Q: The target is the Replication protein A 70 kDa DNA-binding subunit B/D first OB fold domain-containing protein from Microthlaspi erraticum.

Target sequence: MATISKISELTPHRNDWTIRVMVLKKWSEMVDGGGDILRFLLVDDYGGKIPAIVGPGTNLYAHFDDVMHENKWKIITGFNVEFSPPGFRFAVNEQTIILTGETDLHNGYGVFRDHYMTSRDTMMS

Starting nanobody: DVQLVESGGGLVQPGGSLRLSCAASESSFSGRSAAWYRQGPGEQRELVAVIMRRGTIVYADSVKGRFTISRDNAKNMVYLLMSNLRPEDTAVYYCNRGSDEPWGQGTQVTVSS

Computed backbone of the complex, before any changes:
Amino acid sequence: MATISKISELTPHRNDWTIRVMVLKKWSEMVDGGGDILRFLLVDDYGGKIPAIVGPGTNLYAHFDDVMHENKWKIITGFNVEFSPPGFRFAVNEQTIILTGETDLHNGYGVFRDHYMTSRDTMMS
Amino acid sequence: DVQLVESGGGLVQPGGSLRLSCAASESSFSGRSAAWYRQGPGEQRELVAVIMRRGTIVYADSVKGRFTISRDNAKNMVYLLMSNLRPEDTAVYYCNRGSDEPWGQGTQVTVSS
């Protein structure tokens, strides 16, 4: 059994996080060498936001492109958290989620109540 | 076309137990996540429990310690064992595989003295 964590609680020390997030933005970025990187901006019920990228691996781009779409809620587990590249040029300790072949997802549709007693019509954005 | 059929609901007293079942008609739960949702009168549909494709299980805080999600891939079934039921658990319960599949009819659970 896993506990849903806030984006604000994420650290690079663990890779067993579970979060409930909405995909706020989705885009592809062309990089040197002719490949595309699939990127997301994720938001949770508490207003936390974090960028995510699809890591290297066979068919990972196509997989995440198919299952992650703007304005859809997801429960996501099995991802890495890293400080943003290149180098350690972080504005205020910016972190990035790395989606991998170990990453698992489920539709996070609907209200997900937790012990914070959040109203069902607040914190959805 | 996959159809999901929920069953096992009913009327129970507070503190009682029920086991809900979810059957899929054409494709298996193997290789997929599965979840139970519920919708009470005048409320939005809420996620109750999910079992992820790789086995991670998450529960809503309101049901932790009382509800157990499981699946049997050989029978192509997903279950929700509900114990120590409370009046606020009264709802129509739906299962889903985390895709854009249509919702089933659900199964009504009513907890009343």

Every structure and binding outcome here is a computer prediction, and none is measured.

With each chain numbered sequentially, what does M52N+Y59F do to the binder?

A: Binder Met52 lies against the target's Ile75, Thr77 and Asp104 through His106, and binder Tyr59 against its Met1. The pair is predicted to impair binding, with no reliable pose. A shorter, polar asparagine may cover methionine's partly hydrophobic patch poorly, though neither mutation is tested alone.

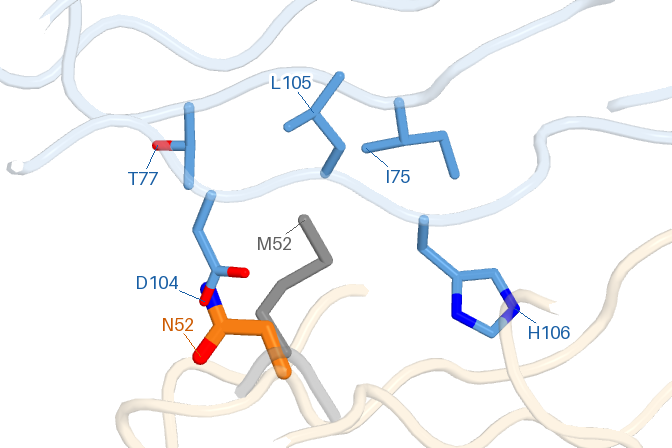
M52N overlaid on the earlier pose, with the old side chain gray, the new one orange, and target Ile75, Thr77 and Asp104 through His106 blue. Dashes in these pictures mark polar contacts in a single prediction; the discussion ignores those that don't recur across predictions.

Q: What about V50G+G98V?

A: Binder Val50 rests on target His106, while Gly98 grazes that histidine and target Asn107. Predicted affinity falls sharply, and the binder's placement becomes uncertain. Stripping a side chain from beside the histidine could be responsible, as could a poorly fitting branched valine at 98.

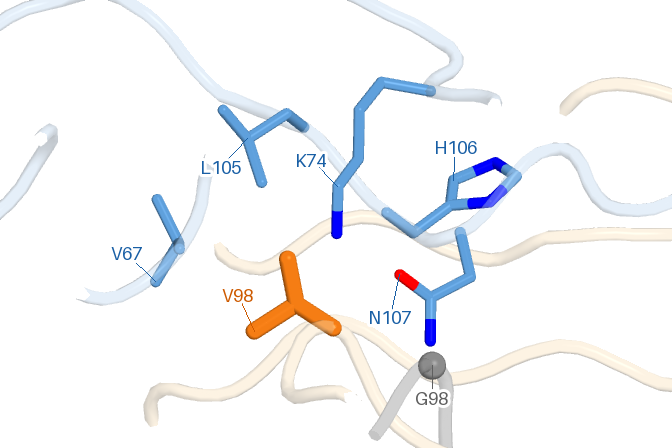
G98V beside target Val67, Lys74, Leu105, His106 and Asn107.

Q: How does R53Y+S99V fare?

A: Binder Arg53 makes a salt bridge and a backbone hydrogen bond with target Asp104, and binder Ser99 brushes target Asn107. Predicted binding is essentially unchanged, so the starting design remains the running best. The tyrosine keeps the backbone bond and the valine keeps the light touch, suggesting that this salt bridge is dispensable.

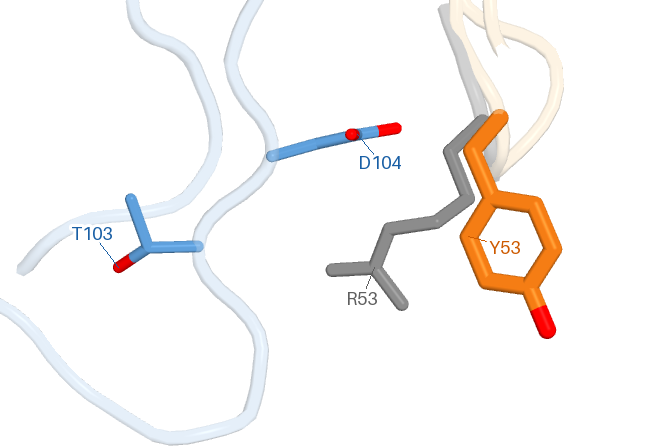
R53Y with target Thr103 and Asp104.

Q: And S33R+G98S?

A: Binder Ser33 sits against target His106 and hydrogen-bonds to it, with binder Gly98 close by. The predicted loss is large, and no dependable pose emerges. Arginine may be too long for the serine's place, although the mutation at 98 could contribute.

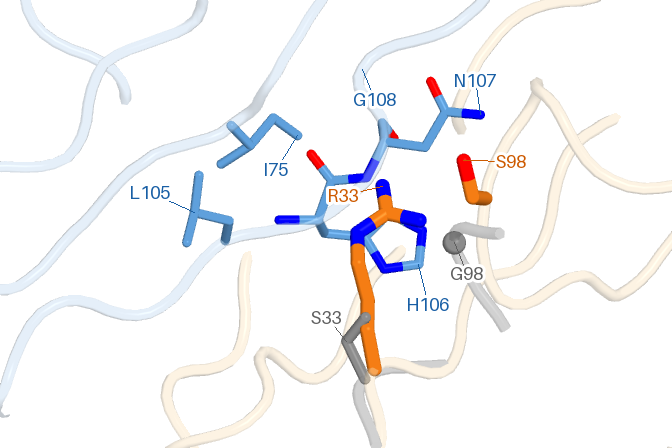
S33R+G98S overlaid on the earlier pose, near target Ile75 and Leu105 through Gly108.

Q: What happens with A35G+S99R?

A: Binder Ala35 leans on target His106, and binder Ser99 only skims target Asn107. The modelled interface improves greatly, making this mutant the running best. Gly35 forms a backbone hydrogen bond to the histidine, while Arg99 forms one to the asparagine and a salt bridge to target Asp66. Elsewhere, binder Asp61 gains a backbone bond with target Arg113, and binder Asp100 a salt bridge with target Lys74. Removing a methyl group plausibly lets the histidine reach the backbone while arginine reaches a complementary charge, but their shares cannot be separated.

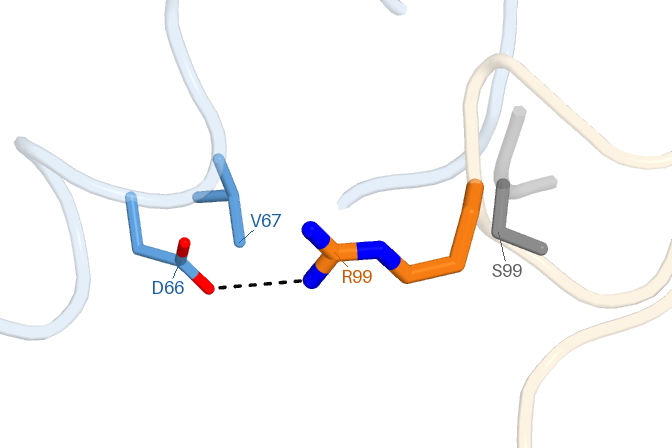
S99R with target Asp66 and Val67.

Q: On that background, what does R53L+I57L+G98L do?

A: Binder Arg53 pairs with target Asp104, binder Ile57 shares a backbone bond with target Ala2, and binder Gly98 scarcely meets target His106 and Asn107. Predicted affinity rises, and all three mutations carry forward. Leu53 and Leu57 hold their positions' partners through the backbone. Leu98 nestles against target Val67, Leu105 and His106, and its backbone bonds to Asn107. Filling that largely nonpolar space may outweigh the contacts lost, including those just gained by binder Asp61 and Asp100, though G98L is not isolated.

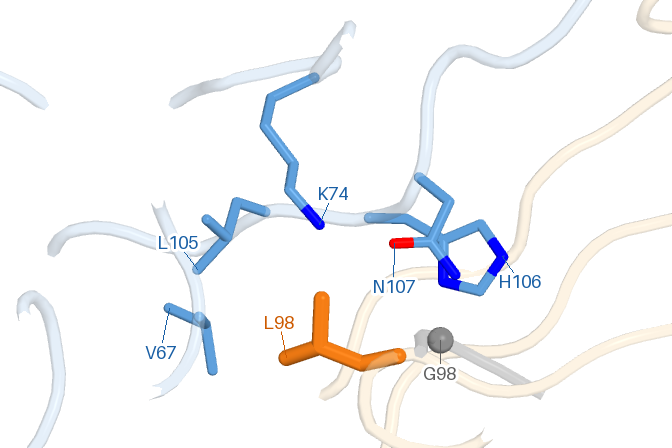
G98L among target Val67, Lys74, Leu105, His106 and Asn107.

Q: What comes of Y59S+D100G+E101I?

A: Binder Tyr59 contacts target Met1, while binder Asp100 and Glu101 graze target Asn107 and Tyr109, respectively. The result is a predicted loss. The pose shifts, and although Ser59 still meets the methionine, Gly100 and Ile101 have no stable partner. Binder Leu53 loses its backbone bond to target Asp104 and binder Gln44 leaves target Val111, which may account for the cost.

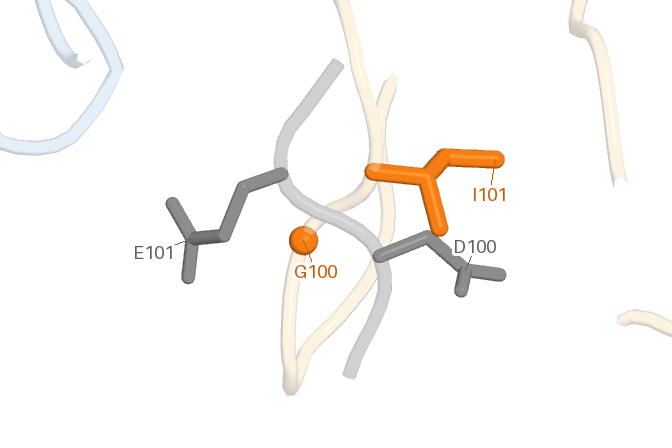
D100G+E101I, with the earlier binder superimposed on the new pose.

Q: And D100G+E101I+P102D?

A: Binder Asp100 and Glu101 have those same faint contacts, and Pro102 has no lasting one. The modelled interface deteriorates. Gly100 still skims target Asn107, Ile101 and Asp102 engage nothing consistently, and binder Arg54 gains a salt bridge to target Glu102. These contacts do not explain the decline.

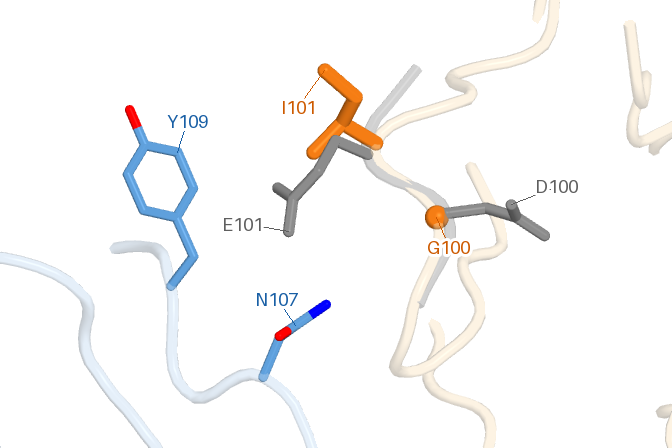
D100G+E101I near target Asn107 and Tyr109.

Q: How about L53Q+G55L+Y59P?

A: Binder Leu53 bonds through its backbone to target Asp104, binder Gly55 has no regular partner, and binder Tyr59 rests on target Met1. This mutant is predicted to impair binding severely, leaving no trustworthy pose. Replacing a flexible glycine and introducing a rigid proline could each distort CDR2.

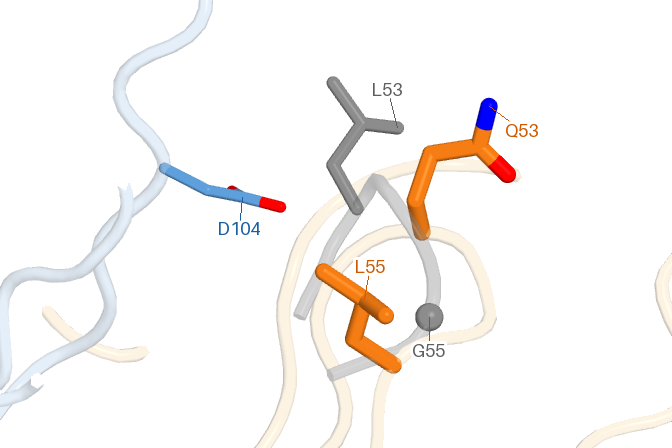
L53Q+G55L overlaid on the earlier pose beside target Asp104.

Q: What does Y59S+D100G give?

A: Binder Tyr59 again starts against target Met1, and binder Asp100 just reaches target Asn107. Predicted affinity falls. Ser59 keeps the methionine contact, which binder Leu57 joins and Lys64 leaves, while Gly100 has no steady partner. Binder Asn96 loses its hydrogen bond to target His106, a possible reason for the drop.

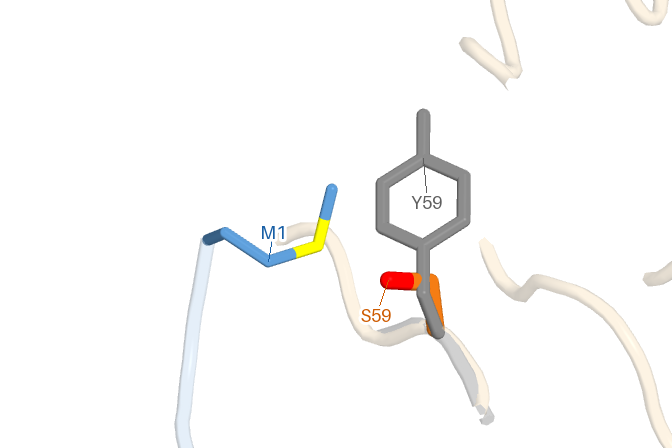
Y59S beside target Met1.

Q: And Y59S+D100G+P102D?

A: Besides those residues facing target Met1 and Asn107, this replaces binder Pro102, which has no persistent contact. The combination is predicted to improve binding and becomes the running best. Ser59 stays on the methionine. Binder Leu47, Leu57 and Val58 gain packing against target Gly108, Met1 and Phe112, respectively, while some packing on target Tyr109 and His106 disappears.

Only P102D separates this from the previous mutant, so it makes the difference here. Yet binder Asp102 has no stable target partner, suggesting an indirect effect, perhaps on CDR3 shape. Context seems to matter, since it brings no net gain alongside D100G+E101I.

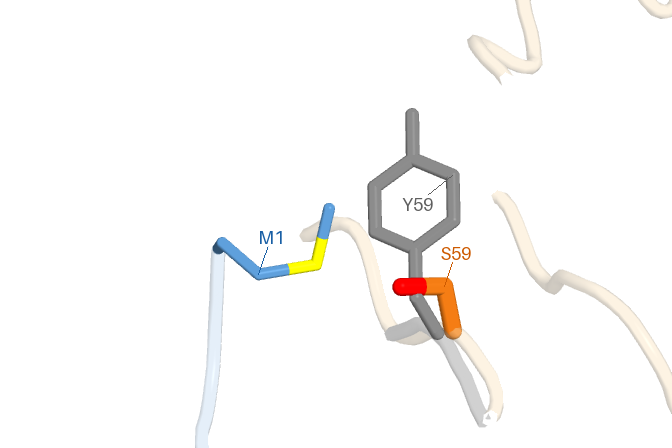
Y59S with target Met1.

Q: From there, what does G35A+M52G+R54S do?

A: Binder Gly35 bonds to target His106. Binder Met52 covers the target's Ile75, Thr77, Asp104 and Leu105, and binder Arg54 engages its Gly101, Glu102 and Asp104. A large predicted loss follows, with the pose unresolved. The restored methyl may crowd the histidine while the other mutations remove substantial contact surface.

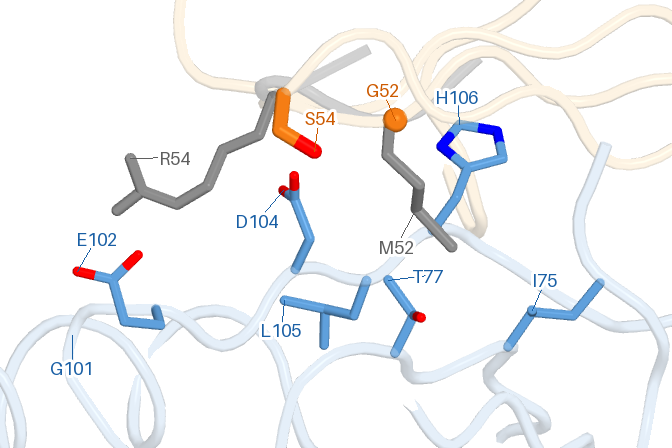
M52G+R54S overlaid on the earlier pose, near target Ile75, Thr77, Gly101, Glu102 and Asp104.

Q: What about G35P+L53A+S59G?

A: Binder Gly35 and Leu53 make backbone bonds to target His106 and Asp104, and binder Ser59 touches target Met1. The modelled interface deteriorates markedly. Ala53 keeps its bond, but Pro35 merely rests against the histidine and Gly59 hardly reaches the target. Binder Tyr37 and Arg45 also lose bonds to the target backbone. Proline lacks an amide hydrogen to donate, which could explain part of this.

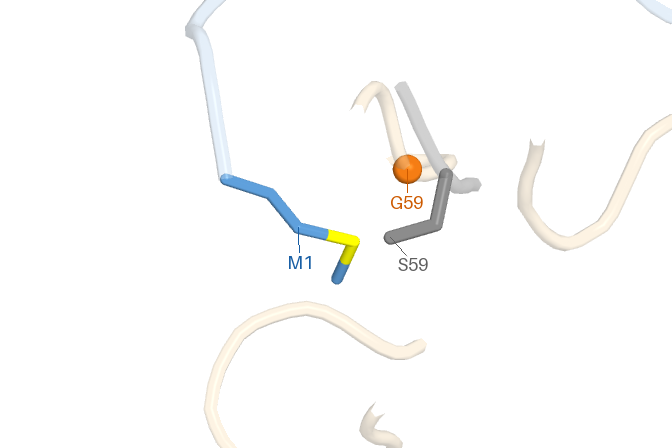
S59G next to target Met1.

Q: How does S33D+V50F+R97Q turn out?

A: All three binder residues adjoin target His106: Ser33 hydrogen-bonds to it, Val50 presses against it and Arg97 grazes it. Predicted affinity drops steeply. In a shifted pose, Asp33 still bonds to the histidine, Phe50 also reaches target Ile75, and Gln97 bonds to target Asn107. However, binder Gly35 loses its histidine bond, so extra bulk or charge may displace a close fit.

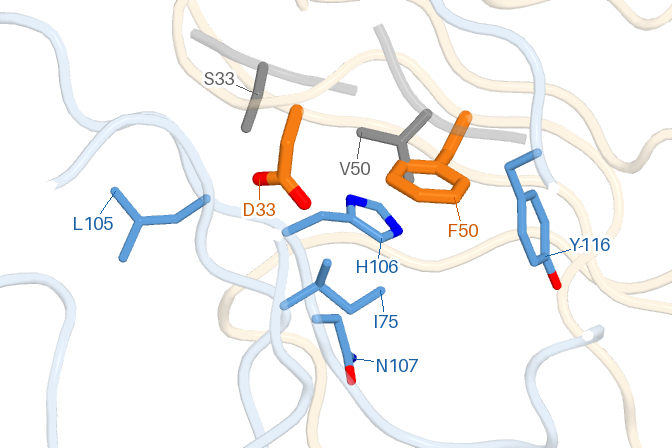
S33D+V50F with target Ile75, Leu105, His106, Asn107 and Tyr116.

Q: And V50I+R54K+S59V?

A: Binder Val50 and Ser59 touch target His106 and Met1, and binder Arg54's contacts include a hydrogen bond to the backbone of target Gly101. This is a predicted loss. Ile50 adds target Ile75 and Val59 keeps the methionine, but Lys54 lacks the Gly101 bond. Binder Asp61 also sits near the like-charged target Asp114. Either the missing bond or that repulsion might be responsible.

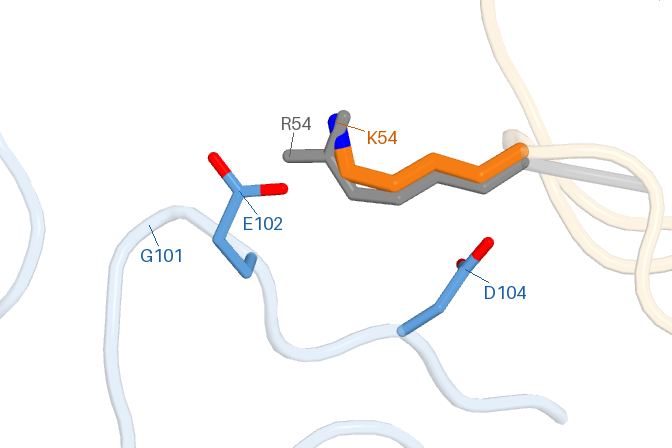
R54K beside target Gly101, Glu102 and Asp104.

Q: What happens with G35L+S59V?

A: Binder Gly35 offers its backbone to target His106, and binder Ser59 meets target Met1. The pair is predicted to impair binding greatly. The binder adopts a different pose, with Leu35 just brushing target Ile53 and Val59 target Pro56. Since Val59 keeps its usual partner in the previous mutant, leucine's bulk at 35 is the likelier cause.

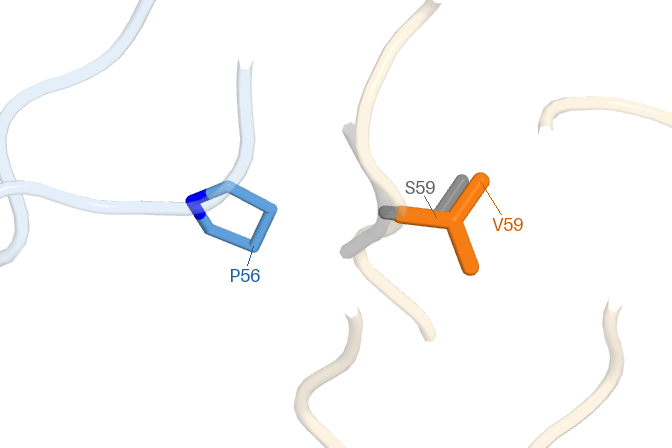
S59V near target Pro56, with the earlier binder superimposed on the new pose.

Q: What about L57V+V58T+R97T?

A: Binder Leu57 holds target Met1 and Ala2, binder Val58 lies against target Ile4, Ile75 and Phe112, and binder Arg97 skims target His106. Predicted affinity falls heavily, and no pose is convincing. Threonine would put a hydroxyl into a hydrophobic cluster at 58, a plausible cost, though the other mutations may share it.

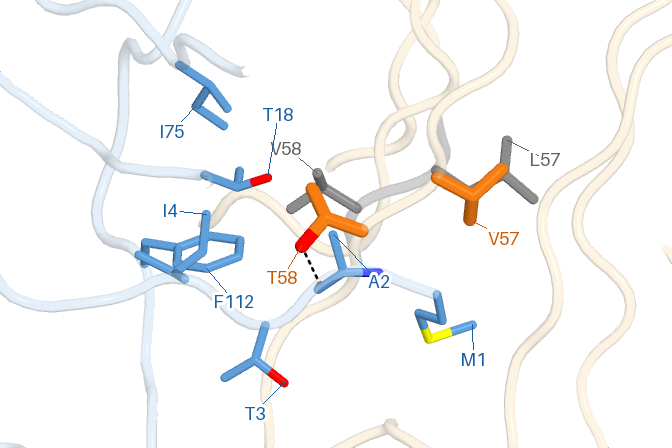
L57V+V58T among target Met1, Ala2, Ile4, Ile75 and Phe112.

Q: Which design comes out best overall?

A: It carries A35G+R53L+I57L+Y59S+G98L+S99R+D100G+P102D, with a confidently modelled interface and a large predicted gain over the start.

Its sequence: DVQLVESGGGLVQPGGSLRLSCAASESSFSGRSAGWYRQGPGEQRELVAVIMLRGTLVSADSVKGRFTISRDNAKNMVYLLMSNLRPEDTAVYYCNRLRGEDWGQGTQVTVSS

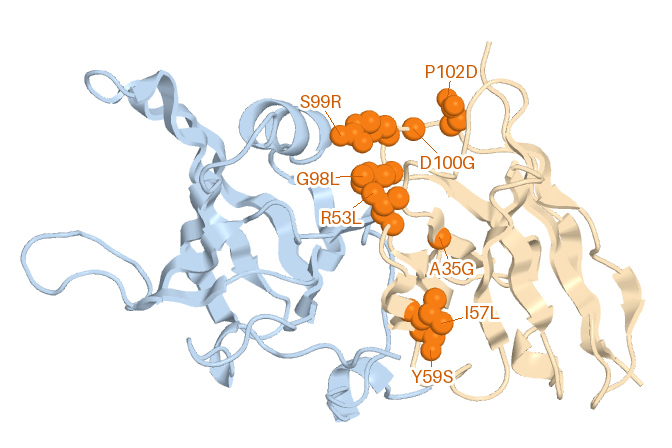
The whole final complex, with the target pale blue, the binder pale orange and side chains that differ from the start as orange spheres.

Q: What does this target want from a binder?

A: The predictions favor a close fit around target His106: serine at binder position 33, glycine at 35, a compact valine at 50, and hydrogen bonds from binder Tyr37 and Asn96. Around that center they favor hydrophobic side chains, with binder Leu47, Met52 and Val58 surrounding target Ile75, and binder Leu98 covering target Val67 and Leu105. Arginine appears to suit binder position 99, opposite target Asp66, and position 54, beside target Gly101.

Binder positions 53 and 57 bond through their backbones and tolerate some substitution, while framework Arg45 and Leu47 pair with the backbone of target Val111. Binder Ser59 and Gly100 are favored together only with Asp102.

Although drawn from combined mutations, the predictions argue against bulk or proline at binder position 35, charge at 33, drastic size changes at 50, small or polar replacements at 52 and 58, and proline or glycine at 59.